Q: A tyrosine on one of the target's helices lies in the thick of this binding site. What are the target and the starting minibinder?

The target, a DivIVA domain repeat protein from Actinomycetaceae: MGKDTFKRVGPFSHGYDVDEVDSFLEKSREAYSNEDGTIDENDVRSIGFTRTRRGYDTVAVDAALDRLEAAFIHLHRANVIAEEGEQAWLLRAYEAAKSLYPRLLRPRGERFADADGWGYRKQEVDALMGRLARYFDGEAELTSQDLRQALFPEAKNSAAYDESVVDVFIERAVTVLTSVE

The starting binder: MSEEVKKKLFKFLKKVLESLEKTGESFESVFKKEFEKLDPETKEIVEEFVKNPGNFRKSLLIVMLQLHK

Predicted complex (target, then binder):
């Protein structure tokens, strides 16, 4: 049995399926090295793994996937710049950033759909959105990692935003910040 | 970075972006032309700034967003 790539969880806990994670990372390494387009940053972002007893620690795997996604974004950037020039990448980043503005410009408490049940407490989501808006104005520092690591307290119904809508928006913002990092 | 340095950098990046839109030349060509017009002090600021490609790309994005608000 080969050496584990990540820490394993205990026998009463569930982690990510070891074979699925190792297979995906191997395929990703090959796709990155060969630049064959079989895996890209969207595949990394969307990948899901079966949960199994004694699987890989999910926090460790998720951190590795975040770094892998950033690596594919940067590879894509290098290829666009080589083929189409720096201006082409800048325009893509600009349009992606601009697409975030309709949501960012909404008043506090109104940026996302209300939760139906449990969701992310509006105050903390809005604080992060305000920081993101100031980042685009050149008035605050923010990194893609800051966005990925954001944690929001739980709240219910109209005190909370819908988690899935917030998560999708944050992933878009992560991609934008990563693209200029 | 002082406010004076930020203003000089912003002004330079603004001219580069405006010239790109006007002329349709390559980014490298426009950058070089605008860079050569700068006084020595501002050239040093720009040279130091471009050593970090991430800072440079971020600033270009921010300037572009402000030009088209």
């Amino acid at each position: 049995m080969g050496k584990d790539t990540f820490k394993r969880v205990g026998p009463f806990s569930h982690g990510y399926d070891v074979d699925e994670v190792d297979s995906f990372l191997e395929k990703s390494r090959e796709a990155y090295s060969n630049e064959d387009g079989t895996i890209d940053e969207n595949d990394v972002r969307s990948i899901g793994f079966t949960r199994t007893r004694r699987g890989y620690d999910t926090v460790a795997v998720d951190a590795a996937l975040d770094r892998l996604e950033a690596a594919f974004i940067h590879l894509h950037r290098a290829n666009v710049i080589a083929e189409e020039g720096e201006q082409a990448w800048l325009l893509r980043a600009y349009e992606a950033a601009k697409s975030l503005y309709p949501r960012l410009l909404r008043p506090r408490g109104e940026r996302f759909a209300d939760a139906d049940g449990w969701g992310y407490r509006k105050q903390e989501v809005d604080a992060l959105m305000g920081r993101l808006a100031r980042y685009f104005d050149g008035e605050a520092e923010l990194t893609s990692q800051d966005l990925r690591q954001a944690l929001f307290p739980e709240a219910k119904n109209s005190a909370a935003y819908d988690e899935s809508v917030v998560d999708v928006f944050i992933e878009r913002a992560v991609t934008v910040l990563t693209s200029v990092e | 970075m002082s406010e004076e340095v930020k203003k000089k950098l912003f002004k330079f990046l603004k001219k580069v972006l405006e010239s790109l839109e006007k002329t349709g030349e390559s980014f490298e060509s426009v950058f070089k032309k605008e860079f050569e017009k700068l006084d020595p002090e501002t050239k040093e600021i720009v040279e130091e700034f471009v050593k970090n490609p991430g800072n440079f790309r971020k600033s270009l994005l921010i300037v572009m967003l402000q030009l088209h608000k």

A: That tyrosine is the target's Y94. The binder's fourth helix lays L61, M64 and L65 against it and reaches the target's L90, A97, Y101, F136 and V180 as well. Every structure and every effect on binding here is a computer prediction, not a measurement.

Q: The first round makes D39→S in a binder loop. What happens?

A: Predicted binding is about the same, so the starting design remains the running best. Neither side chain has a lasting contact with the target. Elsewhere, the binder's K6 gains a hydrogen bond to the backbone of target G138, with no evident benefit.

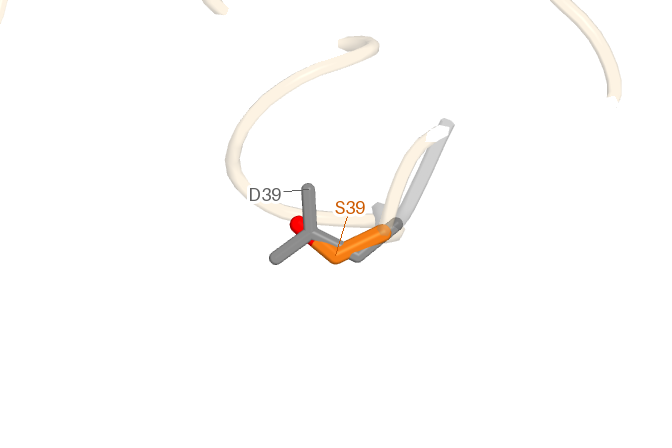
D39→S, with no target residue near enough to draw; close-ups show the old side chain in gray, the new in orange and target residues in blue. The close-ups each come from a single predicted structure, whose polar contacts are dashed; the discussion ignores those that don't recur across predictions.

Q: And H68→Y, in the binder's tail?

A: It comes out far behind in the prediction and is dropped. Histidine and tyrosine both rest against target Y94, so the contacts don't explain the loss.

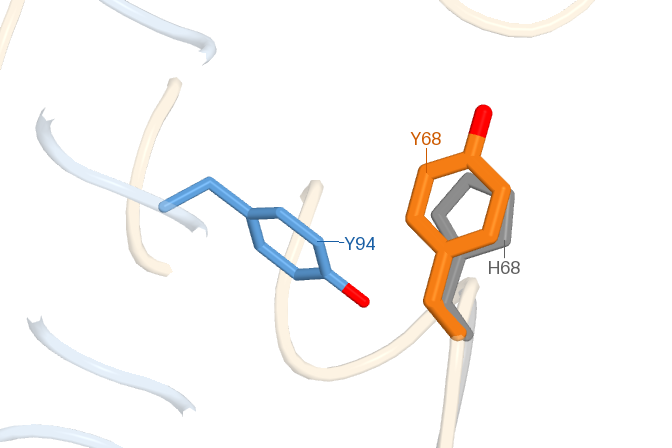
H68→Y beside target Y94.

Q: How does G54→V + L60→Q fare, in the fourth helix?

A: The pair is predicted to bind more tightly and becomes the running best. G54 only grazes the target's V180 and E181, whereas valine packs against E181. Q60 keeps the leucine's contact with target L90 and adds a hydrogen bond to target Q87. The binder's R57 and K6 also gain hydrogen bonds to the backbones of target V180 and G138, respectively. Valine adds surface and glutamine offers an amide to another amide, but neither can be credited alone.

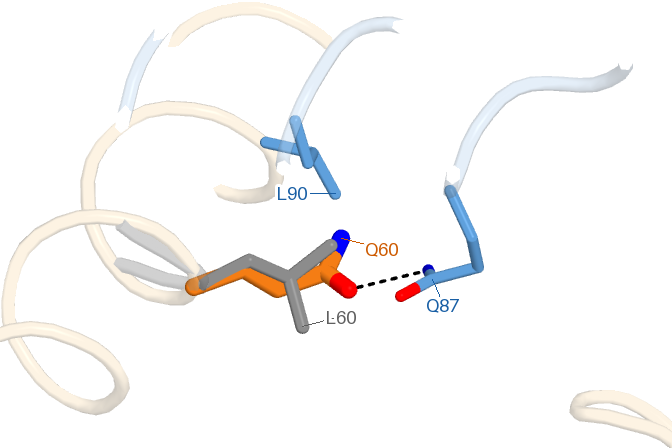
L60→Q with target Q87 and L90.

Q: What about L65→Y + Q66→N, farther along that helix?

A: Predicted binding is greatly diminished, and the pair is discarded. L65 touches the target's Y94, A97, Y101 and F136, and tyrosine loses Y94 from that set. Residue 66 moves its hydrogen bond from the backbone of target D137 to that of F136. Other contacts shift too, with the binder's M64 leaving target L90. This round cannot separate the two edits.

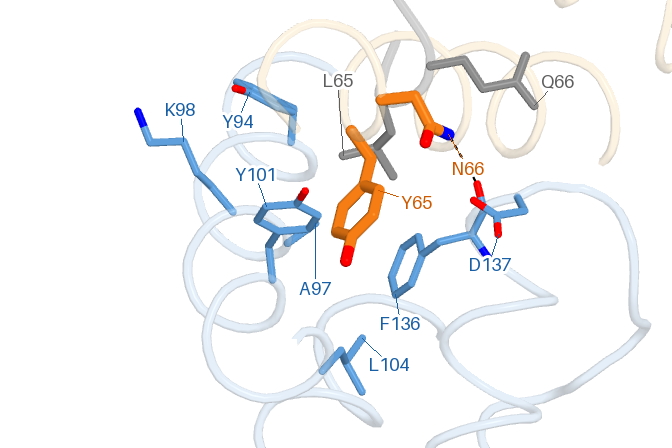
L65→Y + Q66→N among target Y94, A97, Y101, F136 and D137.

Q: Next is L61→N + I62→A, in the same helix.

A: That falls far behind in the prediction and is not kept. In the running best, L61 sits against the target's A93, Y94 and V180, and I62 against F136 and G138. The variant cannot be placed reliably on the target. Making one side chain polar and shrinking the other probably removes too much hydrophobic packing, though the share of each is unknown.

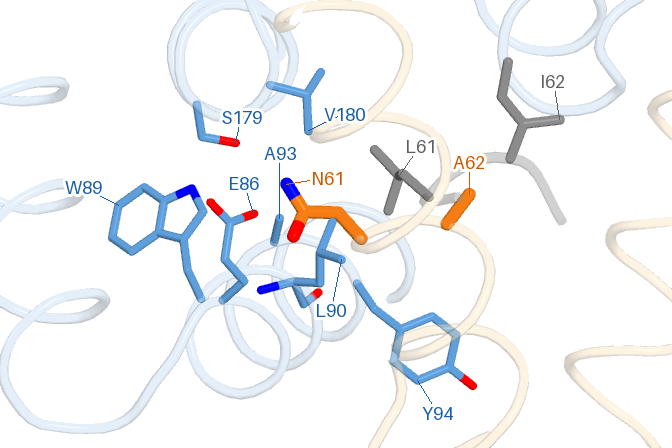
L61→N + I62→A laid onto the earlier design's pose, near target L90, A93, Y94 and V180.

Q: What does K22→R do in the first helix?

A: The prediction hardly moves, and K22 stays. The swap preserves a positive charge at a position where neither residue holds on to the target. A new contact between binder K69 and target Y101 brings no clear gain.

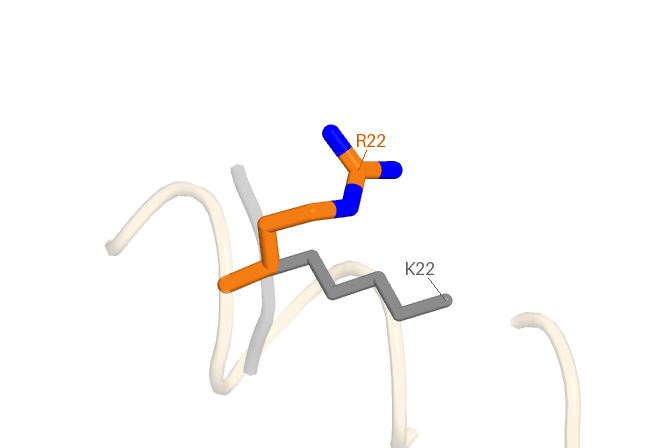
K22→R, with no target residue close enough to draw.

Q: And R57→Y + L61→K, back in the fourth helix?

A: This design is predicted to bind far more weakly and is set aside. R57 packs against the target's R77 and V180, despite sharing R77's charge, and hydrogen-bonds to the backbone of V180 and E181. The variant has no dependable bound position. Tyrosine lacks arginine's array of hydrogen-bond donors, and lysine brings a charge to L61's hydrophobic patch, so either could be responsible.

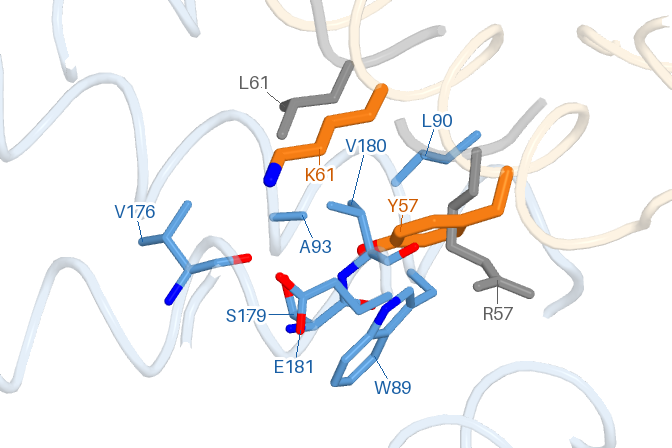
R57→Y + L61→K overlaid on the earlier design's pose, near target L90, A93, V180 and E181.

Q: How does I62→F turn out?

A: It is predicted to diminish binding sharply, so isoleucine stays. The ring keeps target G138 but trades F136 for D137. Meanwhile the binder's L61 leaves target A93, K6 loses its hydrogen bond, and K58 loses a salt bridge to target E141. The bulkier side chain may push the helix out of place.

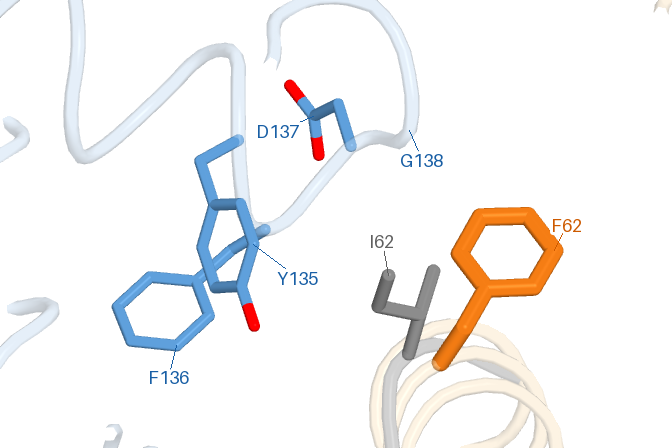
I62→F beside target Y135, F136, D137 and G138.

Q: What about F27→K, in the second helix?

A: The variant lands far behind in the prediction and goes no further. F27 lies against target Q87 in the running best, and with lysine no convincing complex emerges. A flexible, charged chain is probably a poor substitute for the ring's flat, nonpolar face.

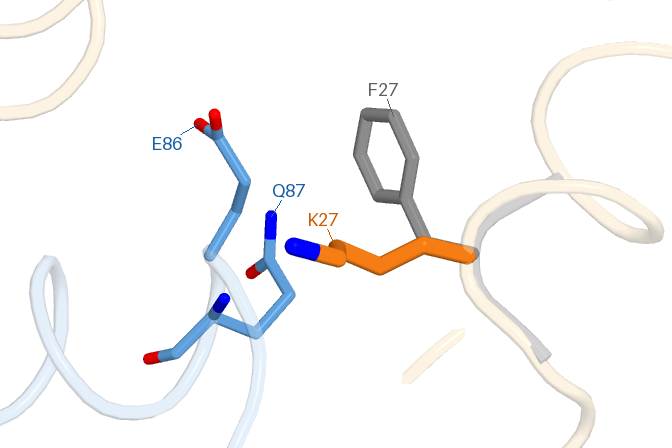
F27→K placed on the earlier design's pose, by target E86 and Q87.

Q: And V54→P?

A: Much weaker binding is predicted, and valine is retained. V54 packs against target E181, while the proline variant's placement is uncertain. Proline has no backbone NH and restricts the chain's shape, so it may distort this part of the fourth helix.

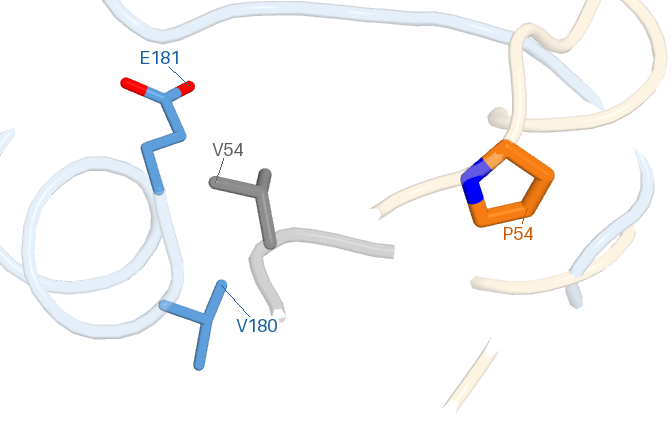
V54→P set on the earlier design's pose, next to target V180 and E181.

Q: What comes of F27→N?

A: It comes out far behind in the prediction and is rejected. Asparagine could in principle hydrogen-bond to target Q87, yet no trustworthy pose appears. Since charged and neutral polar replacements both fare poorly, the position seems to need nonpolar bulk, whether for the target or for the binder's own fold.

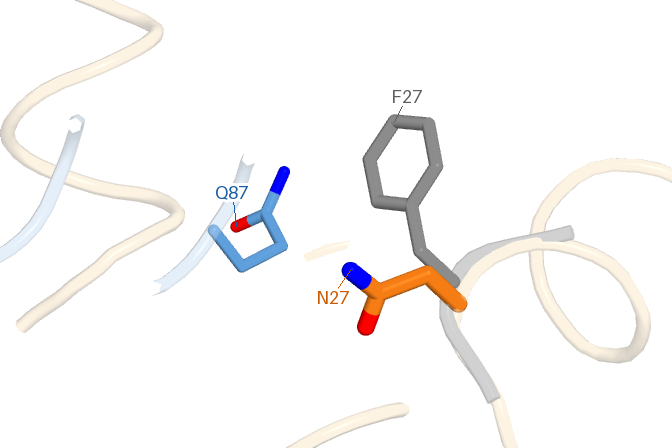
F27→N laid onto the earlier design's pose, by target Q87.

Q: What does Q66→N do on its own?

A: It is predicted to boost binding and joins the running best. The shorter amide bonds to the backbone of target F136 instead of D137, which may seat the helix better. The binder's K58 shifts to target V180, giving up Y135 and the E141 salt bridge, and I62 leaves F136, so those contacts look dispensable. This also points to L65→Y as the likely problem in the earlier pairing.

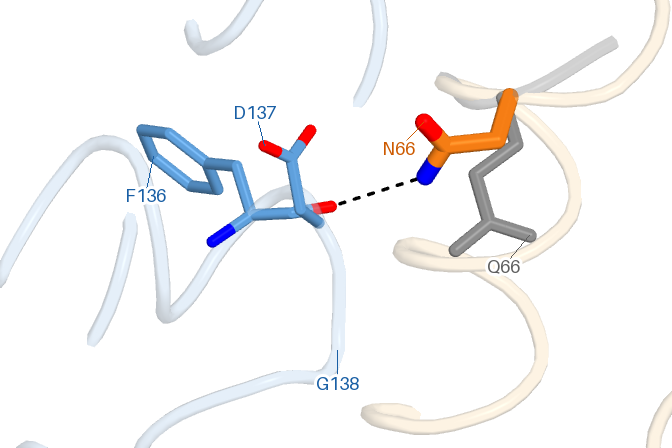
Q66→N with target F136, D137 and G138.

Q: How about R57→W + K58→W?

A: Predicted binding weakens greatly, and neither edit is carried forward. R57 now touches the target's R77, L90 and V180 and keeps its backbone hydrogen bonds, while K58 leans on V180. The double tryptophan finds no reliable position. Two large rings may not fit, or arginine's bonds may be missed; the edits are not isolated.

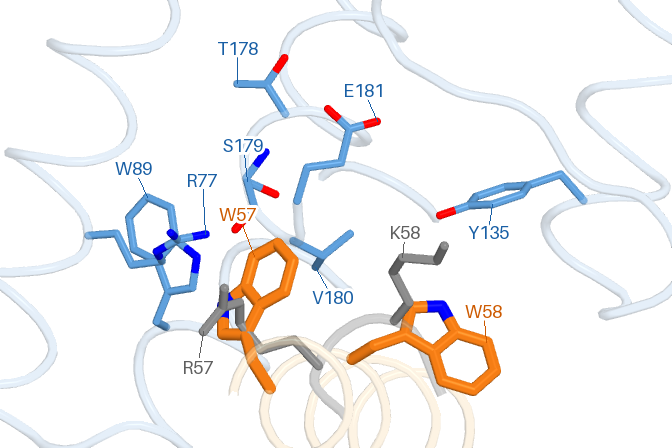
R57→W + K58→W overlaid on the earlier design's pose, near target R77, Y135, V180 and E181.

Q: And L65→W?

A: That is predicted to bind much more weakly, so leucine remains. Tryptophan keeps the target's A97, Y101 and F136 and reaches L104, but loses Y94, as tyrosine does. The binder's L61 also leaves target A93. The pocket appears to suit a compact aliphatic side chain better than a large ring.

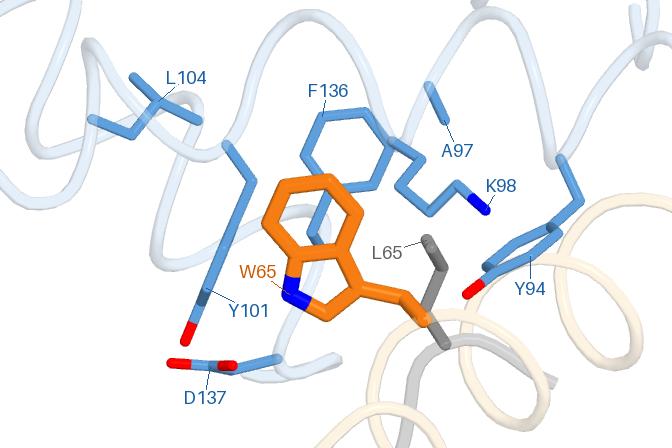
L65→W among target Y94, A97, Y101, L104 and F136.

Q: What happens with L17→Y, in the first helix?

A: It comes out ahead in the prediction and becomes the running best. Leucine only brushes target Q87, while tyrosine hydrogen-bonds to it. The longer side chain and its hydroxyl plausibly bridge a gap that leucine cannot.

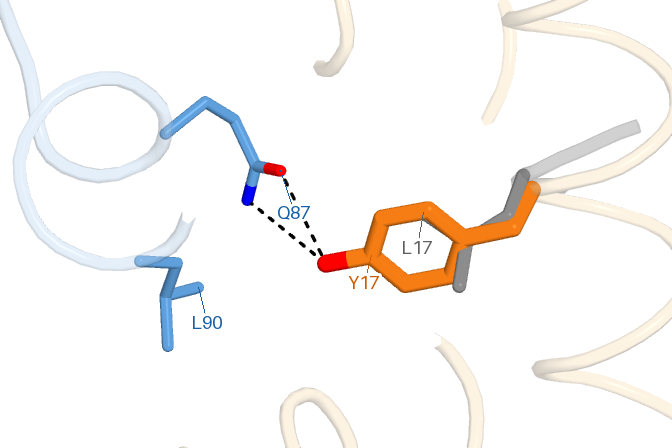
L17→Y with target Q87 and L90.

Q: Which design is best overall?

A: The one carrying L17→Y + G54→V + L60→Q + Q66→N. It comes out far ahead of the start in the prediction, with a confidently modelled interface.

Its sequence: MSEEVKKKLFKFLKKVYESLEKTGESFESVFKKEFEKLDPETKEIVEEFVKNPVNFRKSQLIVMLNLHK

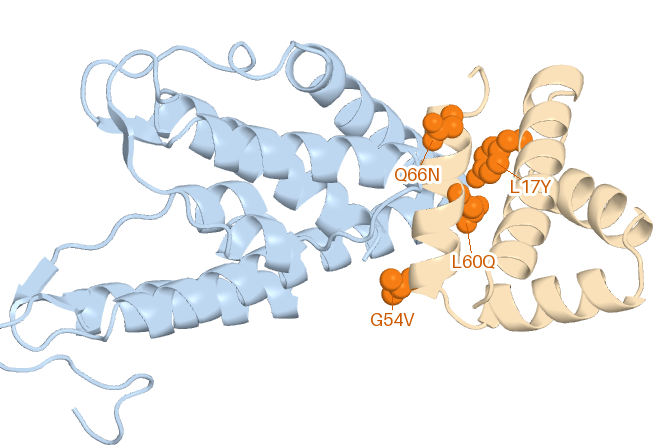
The final complex, with the target in pale blue, the binder in pale orange and side chains that differ from the start as orange spheres.

Q: So what does this target want from a binder?

A: The predictions favor a helix with moderately sized hydrophobic side chains, the binder's L61, M64 and L65, gathered around target Y94, with I62 beside target G138.

Around that center they favor well-placed hydrogen bonds. The binder's Y17 and Q60 both bond to target Q87, while F27 packs against it. Binder N66 bonds to the backbone of target F136. Binder R57 bonds to the backbone of target V180 and E181 and forms a salt bridge with E86, and binder V54 rests against E181.

They disfavor large rings at binder positions 62 and 65, tyrosine at 68, polar replacements for F27 and proline at 54. Replacing R57 or L61 also looks risky, though that evidence comes only from paired edits. The edits at 22 and 39, away from the target, make little predicted difference.